# Designing a minibinder against a Micromonospora DUF2795 protein

The target is a DUF2795 domain-containing protein from Micromonospora.

Target sequence: MATLVRQATPTSAHPPPTRAEKTLMTVTRTELAVHVEAAFTTGPATRDRILAHAAGSHARPEIIAVLQALPDKPYPTIRNLWYELGHVPIGS

Starting binder sequence: SSLRDKRVIKRLLKNIDRQIRLIDKNGLPKSAKKLAKLAKKLLKAVAKDPKKAKKLAKNKLVKDLYVDDKMSAEDLANTAITMFAVVRRAAQ

Computed backbone of the complex, before any changes:
């Protein structure tokens, strides 16, 4: 007796976000820069120092999450930071 | 999205113009207005005149930015984003 196991896969249909919702959720380098550039005014910055500046400027949780995912190493300049964030869209 | 995308550049230019108006309204330093105008010139130059873009990126108003002759168009655009972030922070 061969029993065909039919597994009911739940259909997950996520409507695409609206333009306004996408903008609110999407992290961009333009927004990140507002929160992090000051961390480099005295020289190199660690990930923790970048996070401290972002928290101090009231960065939203999505910004904090992107910064928390950074490699835990010193960043000699903000250019080094941008190299790690090449996957993040530029934005407006 | 790449800063070579003209639509991204157009949106960034509109945001820079808005920030210039806010600088005047909020009574912020004229050096922030000068930096915003420089970032505007840099963004315009990135796609059209790479030699001009490299000269603009070396401006002393943005310390420790980018004396490397090997800077890509993306490096120059990230420089403009960083300059814009300094302006936005000053406007807050």
């Amino acid at each position: 007796m061969a029993t065909l196991v039919r597994q009911a896969t739940p259909t997950s249909a996520h409507p695409p976000p609206t333009r306004a919702e996408k903008t609110l959720m999407t992290v961009t380098r333009t927004e990140l820069a507002v929160h992090v550039e000051a961390a480099f005014t005295t020289g190199p910055a660690t990930r923790d120092r970048i996070l401290a500046h972002a928290a101090g400027s009231h960065a939203r949780p999505e910004i904090i999450a992107v910064l928390q995912a950074l490699p835990d190493k010193p960043y000699p300049t903000i250019r080094n930071l941008w190299y790690e964030l090449g996957h993040v869209p530029i934005g407006s | 999205s790449s800063l070579r995308d003209k639509r991204v550049i157009k949106r960034l230019l509109k945001n820079i113009d808005r920030q210039i108006r806010l600088i005047d309204k909020n009574g912020l330093p004229k050096s922030a207005k000068k930096l915003a105008k420089l970032a505007k010139k840099l963004l315009k130059a990135v796609a059209k005149d790479p030699k001009k873009a490299k000269k603009l990126a070396k401006n002393k108003l943005v310390k420790d930015l980018y004396v490397d002759d090997k800077m890509s168009a993306e490096d120059l655009a990230n420089t403009a984003i960083t300059m814009f972030a300094v302006v936005r922070r000053a406007a807050q």

All structures, and all judgments of how a change affects binding, are computed rather than measured.

## Round 1: L13K/N15D

L13K/N15D, in helix 1 of the starting design, is predicted to be strongly deleterious. Binder Asn15 originally hydrogen-bonds to the backbone of target Ser92, while Leu13 has no consistent partner on the target. The variant cannot be placed with confidence. Ser92 ends the target chain, so an aspartate might be repelled by its terminal carboxylate, but the lysine could also contribute.

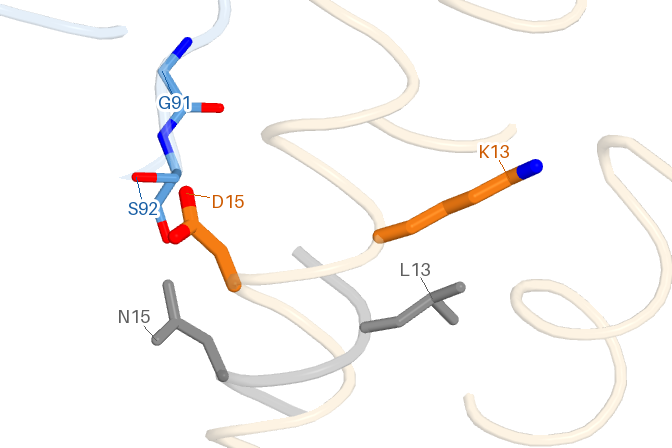
L13K/N15D laid onto the earlier design's pose near target Gly91 and Ser92, with old side chains in gray, new ones in orange and target residues in blue. In every panel, a dashed line is a polar contact in that particular model; the description keeps to bonds found in a majority of the models.

## Round 2: L3Y/L12S

Also in helix 1, L3Y/L12S is expected to reduce affinity sharply. In the starting design, Leu3 rests against target Ile90, and Leu12 against target Thr30 and Ser92. No reliable binding mode emerges for the variant. Serine removes nonpolar surface and tyrosine adds bulk, and either could disturb this packing.

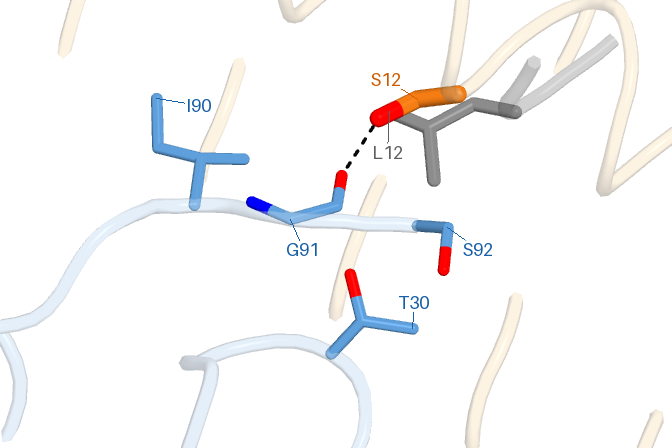
L12S with target Thr30, Ile90, Gly91 and Ser92.

## Round 3: L65N/D75E

A large reduction in affinity is expected from L65N/D75E. Binder Leu65, in a loop, only grazes target Ile78, whereas Asp75 in helix 5 forms a salt bridge with target Arg79 and a hydrogen bond to Tyr83. Glutamate keeps the charge but reaches farther, which may spoil that geometry. The variant's placement is too uncertain to confirm this or to rule out the loop change.

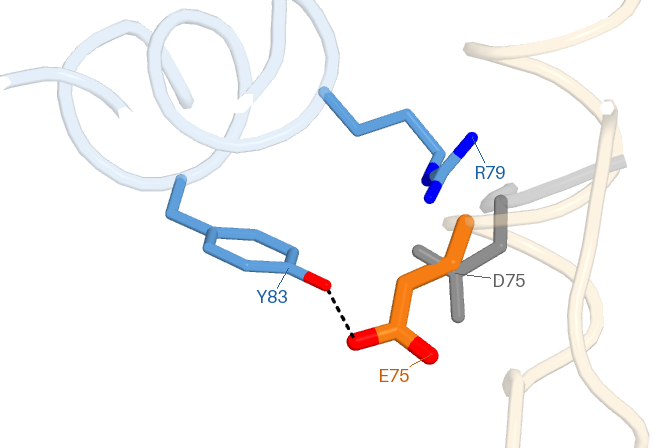
D75E beside target Arg79 and Tyr83.

## Round 4: N15K/R88L

N15K/R88L is predicted to be highly deleterious. It replaces binder Asn15, the hydrogen-bond partner of target Ser92, and Arg88 of helix 5, which lies against target Val34. Leucine would seem a reasonable neighbour for valine, but there is no dependable model of the new complex, and the contacts do not reveal which change is responsible.

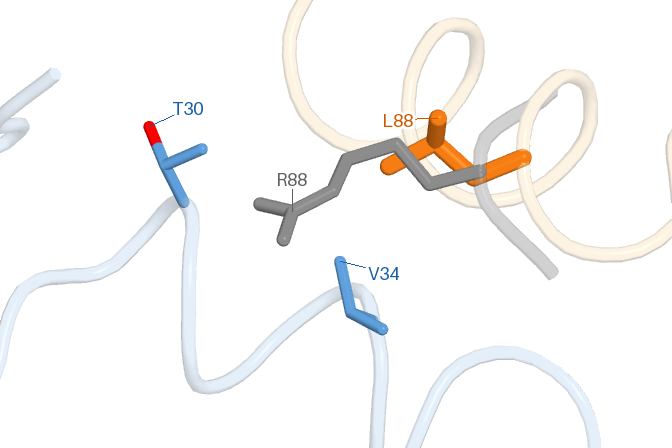
R88L with target Thr30 and Val34.

## Round 5: D75M/A85I

The helix 5 pair D75M/A85I is expected to reduce affinity greatly. Methionine cannot reproduce the salt bridge from binder Asp75 to target Arg79. Binder Ala85 sits against target Ala33, Val34 and Glu37, where a branched isoleucine may not fit. Both explanations rest on the old contacts, since the variant finds no well-defined position.

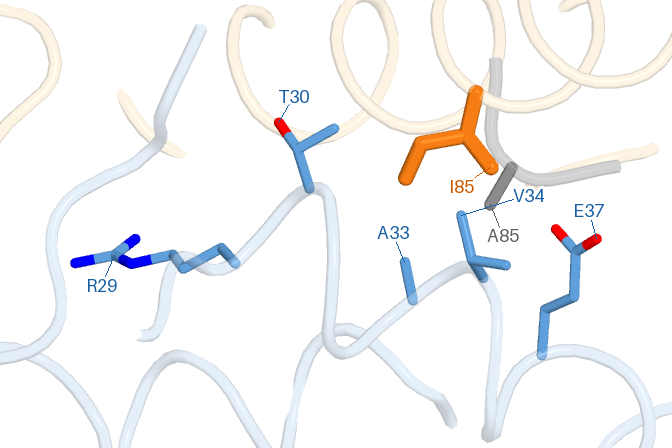
A85I among target Arg29, Thr30, Ala33, Val34 and Glu37.

## Round 6: L3F/N15D

L3F/N15D is predicted to be deleterious. It puts an aromatic ring where binder Leu3 meets target Ile90, and again places an acid where Asn15 bonds to the target's Ser92 backbone. The new contacts cannot be assigned reliably. Every variant lacking Asn15 has so far fared poorly, which suggests a role in the starting arrangement, though each carries a second change.

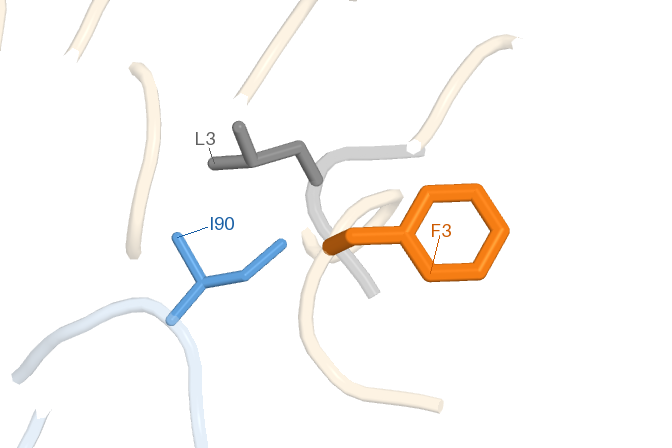
L3F next to target Ile90.

## Round 7: L38K/Y66V

L38K/Y66V is expected to enhance affinity greatly. Binder position 38, in helix 2, has no stable target contact as either leucine or lysine. Loop residue Tyr66 leans on target Arg79, and valine gives up that contact.

The binder shifts on the target, however. Its Leu35 now meets target Ser92, while Asn59 hydrogen-bonds to target Glu37 and Leu61 lies against the same residue. Binder Arg11 and Asn15 let go of Ser92, and Ala85 leaves target Val34. The benefit plausibly comes from this repositioning, although neither change can be credited alone. Both are carried forward as the running best.

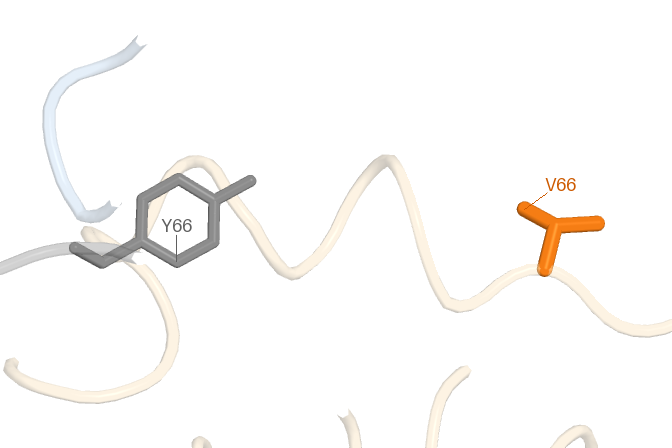
Y66V with the old binder laid onto the new pose and no target residue near enough to be drawn.

## Round 8: D64H/I81D

Against the new running best, D64H/I81D is predicted to be severely deleterious. Binder Asp64, in helix 4, merely brushes target Thr77 and Arg79, but Ile81 in helix 5 nestles against target Arg29, Trp82 and Ile90. The variant has no trustworthy placement. A charge in that largely nonpolar contact is the likelier cause, even with an arginine nearby, but it is not tested alone.

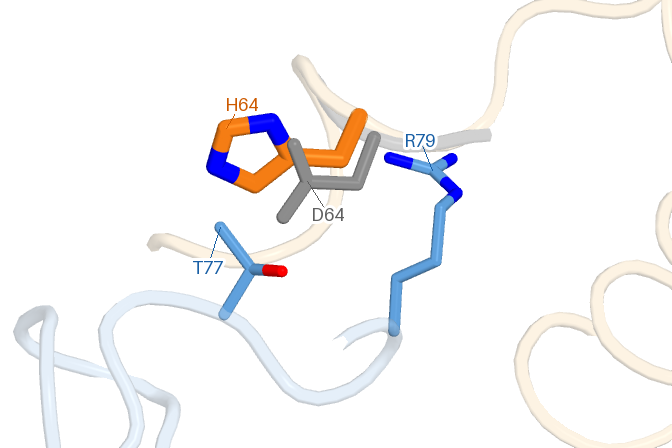
D64H laid onto the earlier design's pose, with target Thr77 and Arg79.

## Round 9: S31M/A85N

S31M/A85N is expected to reduce affinity markedly. Binder Ser31, in helix 2, has only glancing contact with target Ile90, Gly91 and Ser92, while Ala85 fits against target Ala33 and Glu37. The new complex is poorly defined. As with isoleucine in round 5, asparagine may be too large where binder and target helices approach closely.

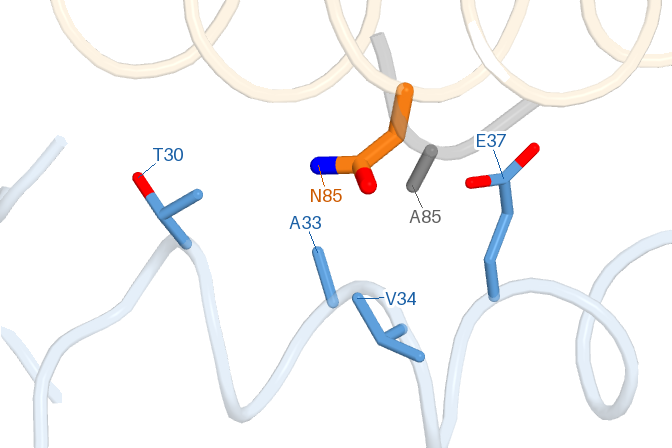
A85N with target Thr30, Ala33, Val34 and Glu37.

## Round 10: L35I/N78M

The prediction for L35I/N78M is strongly deleterious. Binder position 35, in helix 2, touches target Ser92 both before and after. In helix 5, Asn78 hydrogen-bonds to target Arg29 and lies against Trp82; methionine keeps Trp82 and reaches Tyr83 but loses the hydrogen bond. Extra nonpolar contact may be a poor substitute for that bond, although the different shape of Ile35 could also matter.

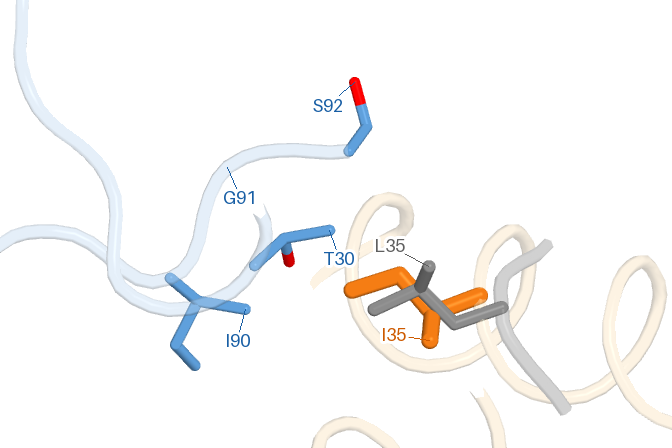
L35I with target Thr30, Ile90, Gly91 and Ser92.

## Round 11: A85N/R89W

A85N/R89W, near the end of helix 5, is expected to reduce affinity steeply. Binder Arg89 lies along target Glu37 and Ala38 and forms a salt bridge with the glutamate. Tryptophan cannot supply that charge, and Asn85 may again crowd the target helix. With no credible pose for the variant, both remain inferences.

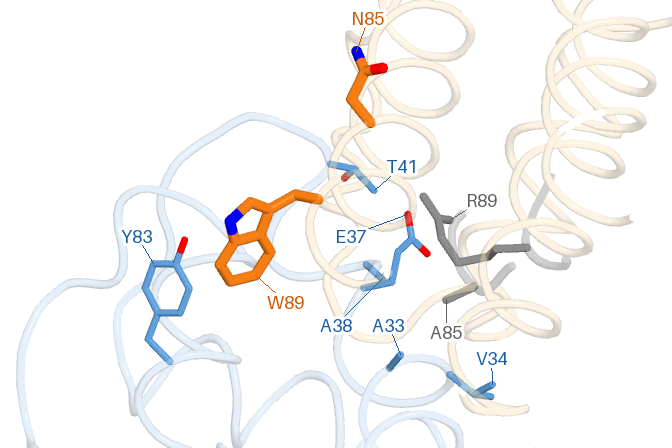
A85N/R89W laid onto the earlier design's pose, with target Ala33, Val34, Glu37, Ala38 and Thr41.

## Round 12: L35V/K60P

L35V/K60P is predicted to be beneficial. Binder Val35 retains the leucine's contact with target Ser92. In helix 4, Lys60 makes a backbone-to-backbone hydrogen bond with target Thr41 and touches Thr42, whereas proline simply rests on Thr41.

Elsewhere, binder Ser31 settles against target Ile90, and Lys34 and Lys38 reach Ser92. Binder Thr82 loses target Ile78, and Arg89 loses its packing against Glu37 while keeping the salt bridge. The smaller valine may let helix 2 approach the target's tail, or proline may stiffen the binder locally. Both changes join the running best.

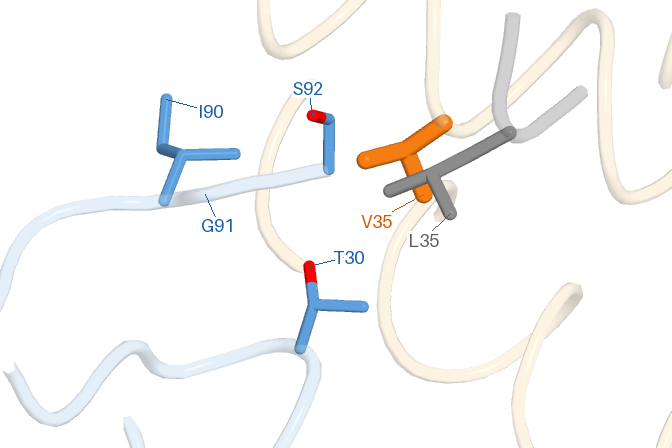
L35V with target Thr30, Ile90, Gly91 and Ser92.

## Round 13: A32E/K38N

In helix 2, A32E/K38N is expected to reduce affinity. Binder Glu32 makes fuller contact with target Ile90 than alanine does, while Ser31 loses its hold there. Asn38 lacks the lysine's packing and backbone hydrogen bond with target Ser92, and binder Phe84 gains target Val34. A carboxylate beside nonpolar Ile90 may be unfavorable, but the two changes are not separated.

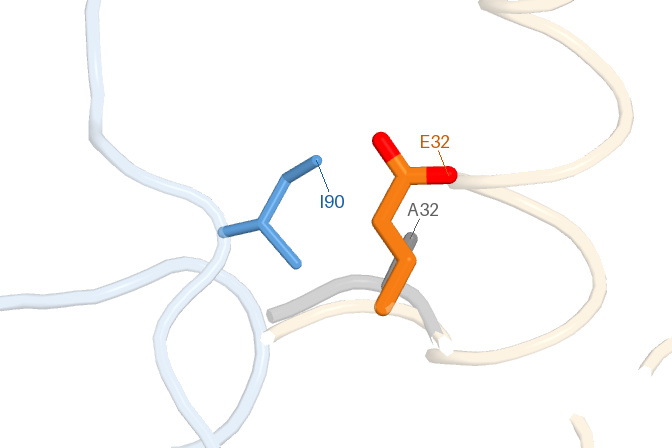
A32E beside target Ile90.

## Round 14: L61I/A85Y

L61I/A85Y is predicted to be very deleterious. Binder Leu61, in helix 4, fits against target Glu37, Phe40 and Thr41, and Ala85 against Ala33 and Glu37. No convincing complex is obtained. Tyrosine is another larger replacement for Ala85, consistent with limited room there, though altered branching at position 61 may add to the cost.

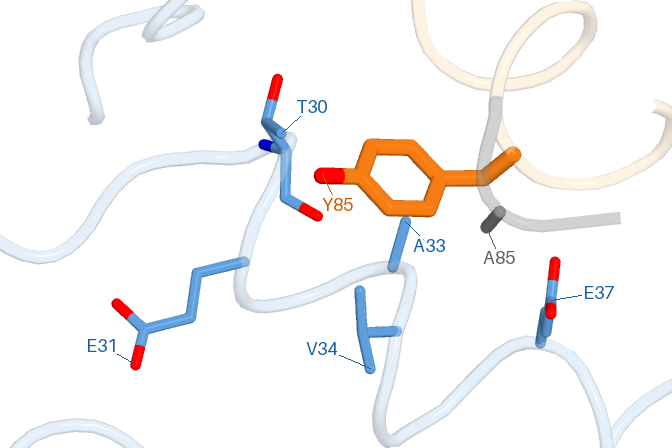
A85Y with target Thr30, Glu31, Ala33, Val34 and Glu37.

## Round 15: Q19L/K38L

Q19L/K38L is predicted to be roughly neutral. Binder position 19, in helix 1, makes no persistent target contact in either form. Leu38 gives up the lysine's interactions with target Ser92, and binder Leu61 loses target Thr41. The Lys38 hydrogen bond therefore appears dispensable, unless Leu19 compensates, and its loss alone probably does not explain round 13. The running best is unchanged.

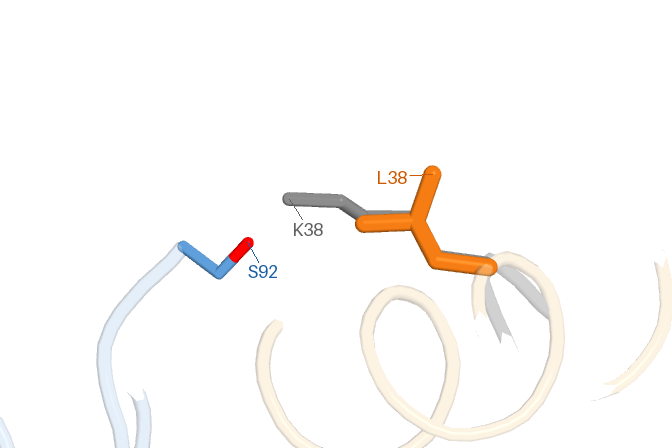
K38L near target Ser92.

## Round 16: V86H/R89Y

V86H/R89Y, in helix 5, is expected to reduce affinity substantially. Binder His86 hydrogen-bonds to target Glu37, which valine only touches. Tyr89 spreads over target Glu37, Ala38 and Thr41 but cannot keep the arginine's salt bridge. Binder Glu74 gains target Tyr83, while Pro60 loses Thr41 and Leu61 loses both Glu37 and Thr41. The new rings may displace helix 4 as well as removing a charge pair, and neither change is kept.

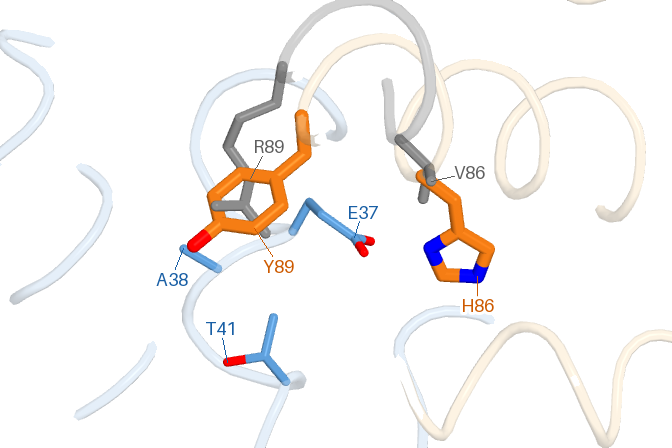
V86H/R89Y with target Glu37, Ala38 and Thr41.

## The final design

The overall best is the round 12 design, L35V/L38K/K60P/Y66V. Its modelled interface is confident, and it is predicted to bind far better than the starting design.

Final binder sequence: SSLRDKRVIKRLLKNIDRQIRLIDKNGLPKSAKKVAKKAKKLLKAVAKDPKKAKKLAKNPLVKDLVVDDKMSAEDLANTAITMFAVVRRAAQ

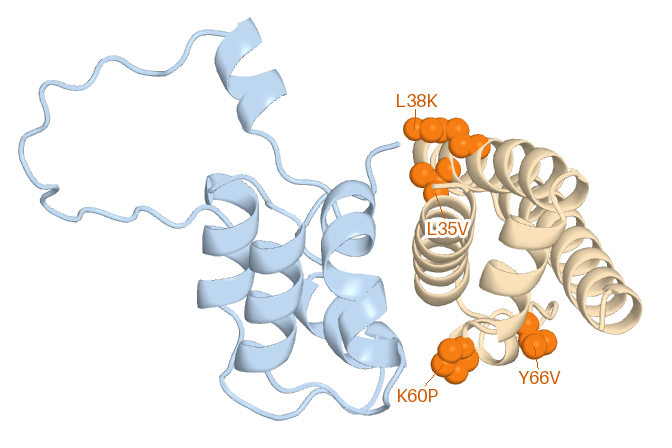
The whole final complex, with the target in pale blue, the binder in pale orange and side chains that differ from the start as orange spheres.

## What this target wants from a binder

The predictions favor an interface built on helix 5, with polar groups matched to the target. Binder Glu74 and Asp75 provide acids for target Arg29 and Arg79, and Arg89 provides a positive charge for Glu37. Binder Asn78 and Thr82 hydrogen-bond to target Arg29 and Trp82, respectively. Alongside these, the models favor a hydrophobic Ile81 against target Trp82 and Ile90, and a small Ala85 against Ala33 and Glu37.

On one flank, binder Asn59, Pro60 and Leu61 offer a hydrogen bond and nonpolar packing to the target's Glu37 to Thr41 stretch. On the other, Ser31, Lys34, Val35 and Lys38 meet the target's tail, and position 38 appears to tolerate leucine.

Because all changes come in pairs, the preferences at single positions are inferred. The predictions argue against enlarging binder Ala85, placing acids at positions 32 or 81 beside target Ile90, and replacing Asp75, even with glutamate. They also disfavor trading the polar interactions of binder Asn78 or Arg89 for extra packing.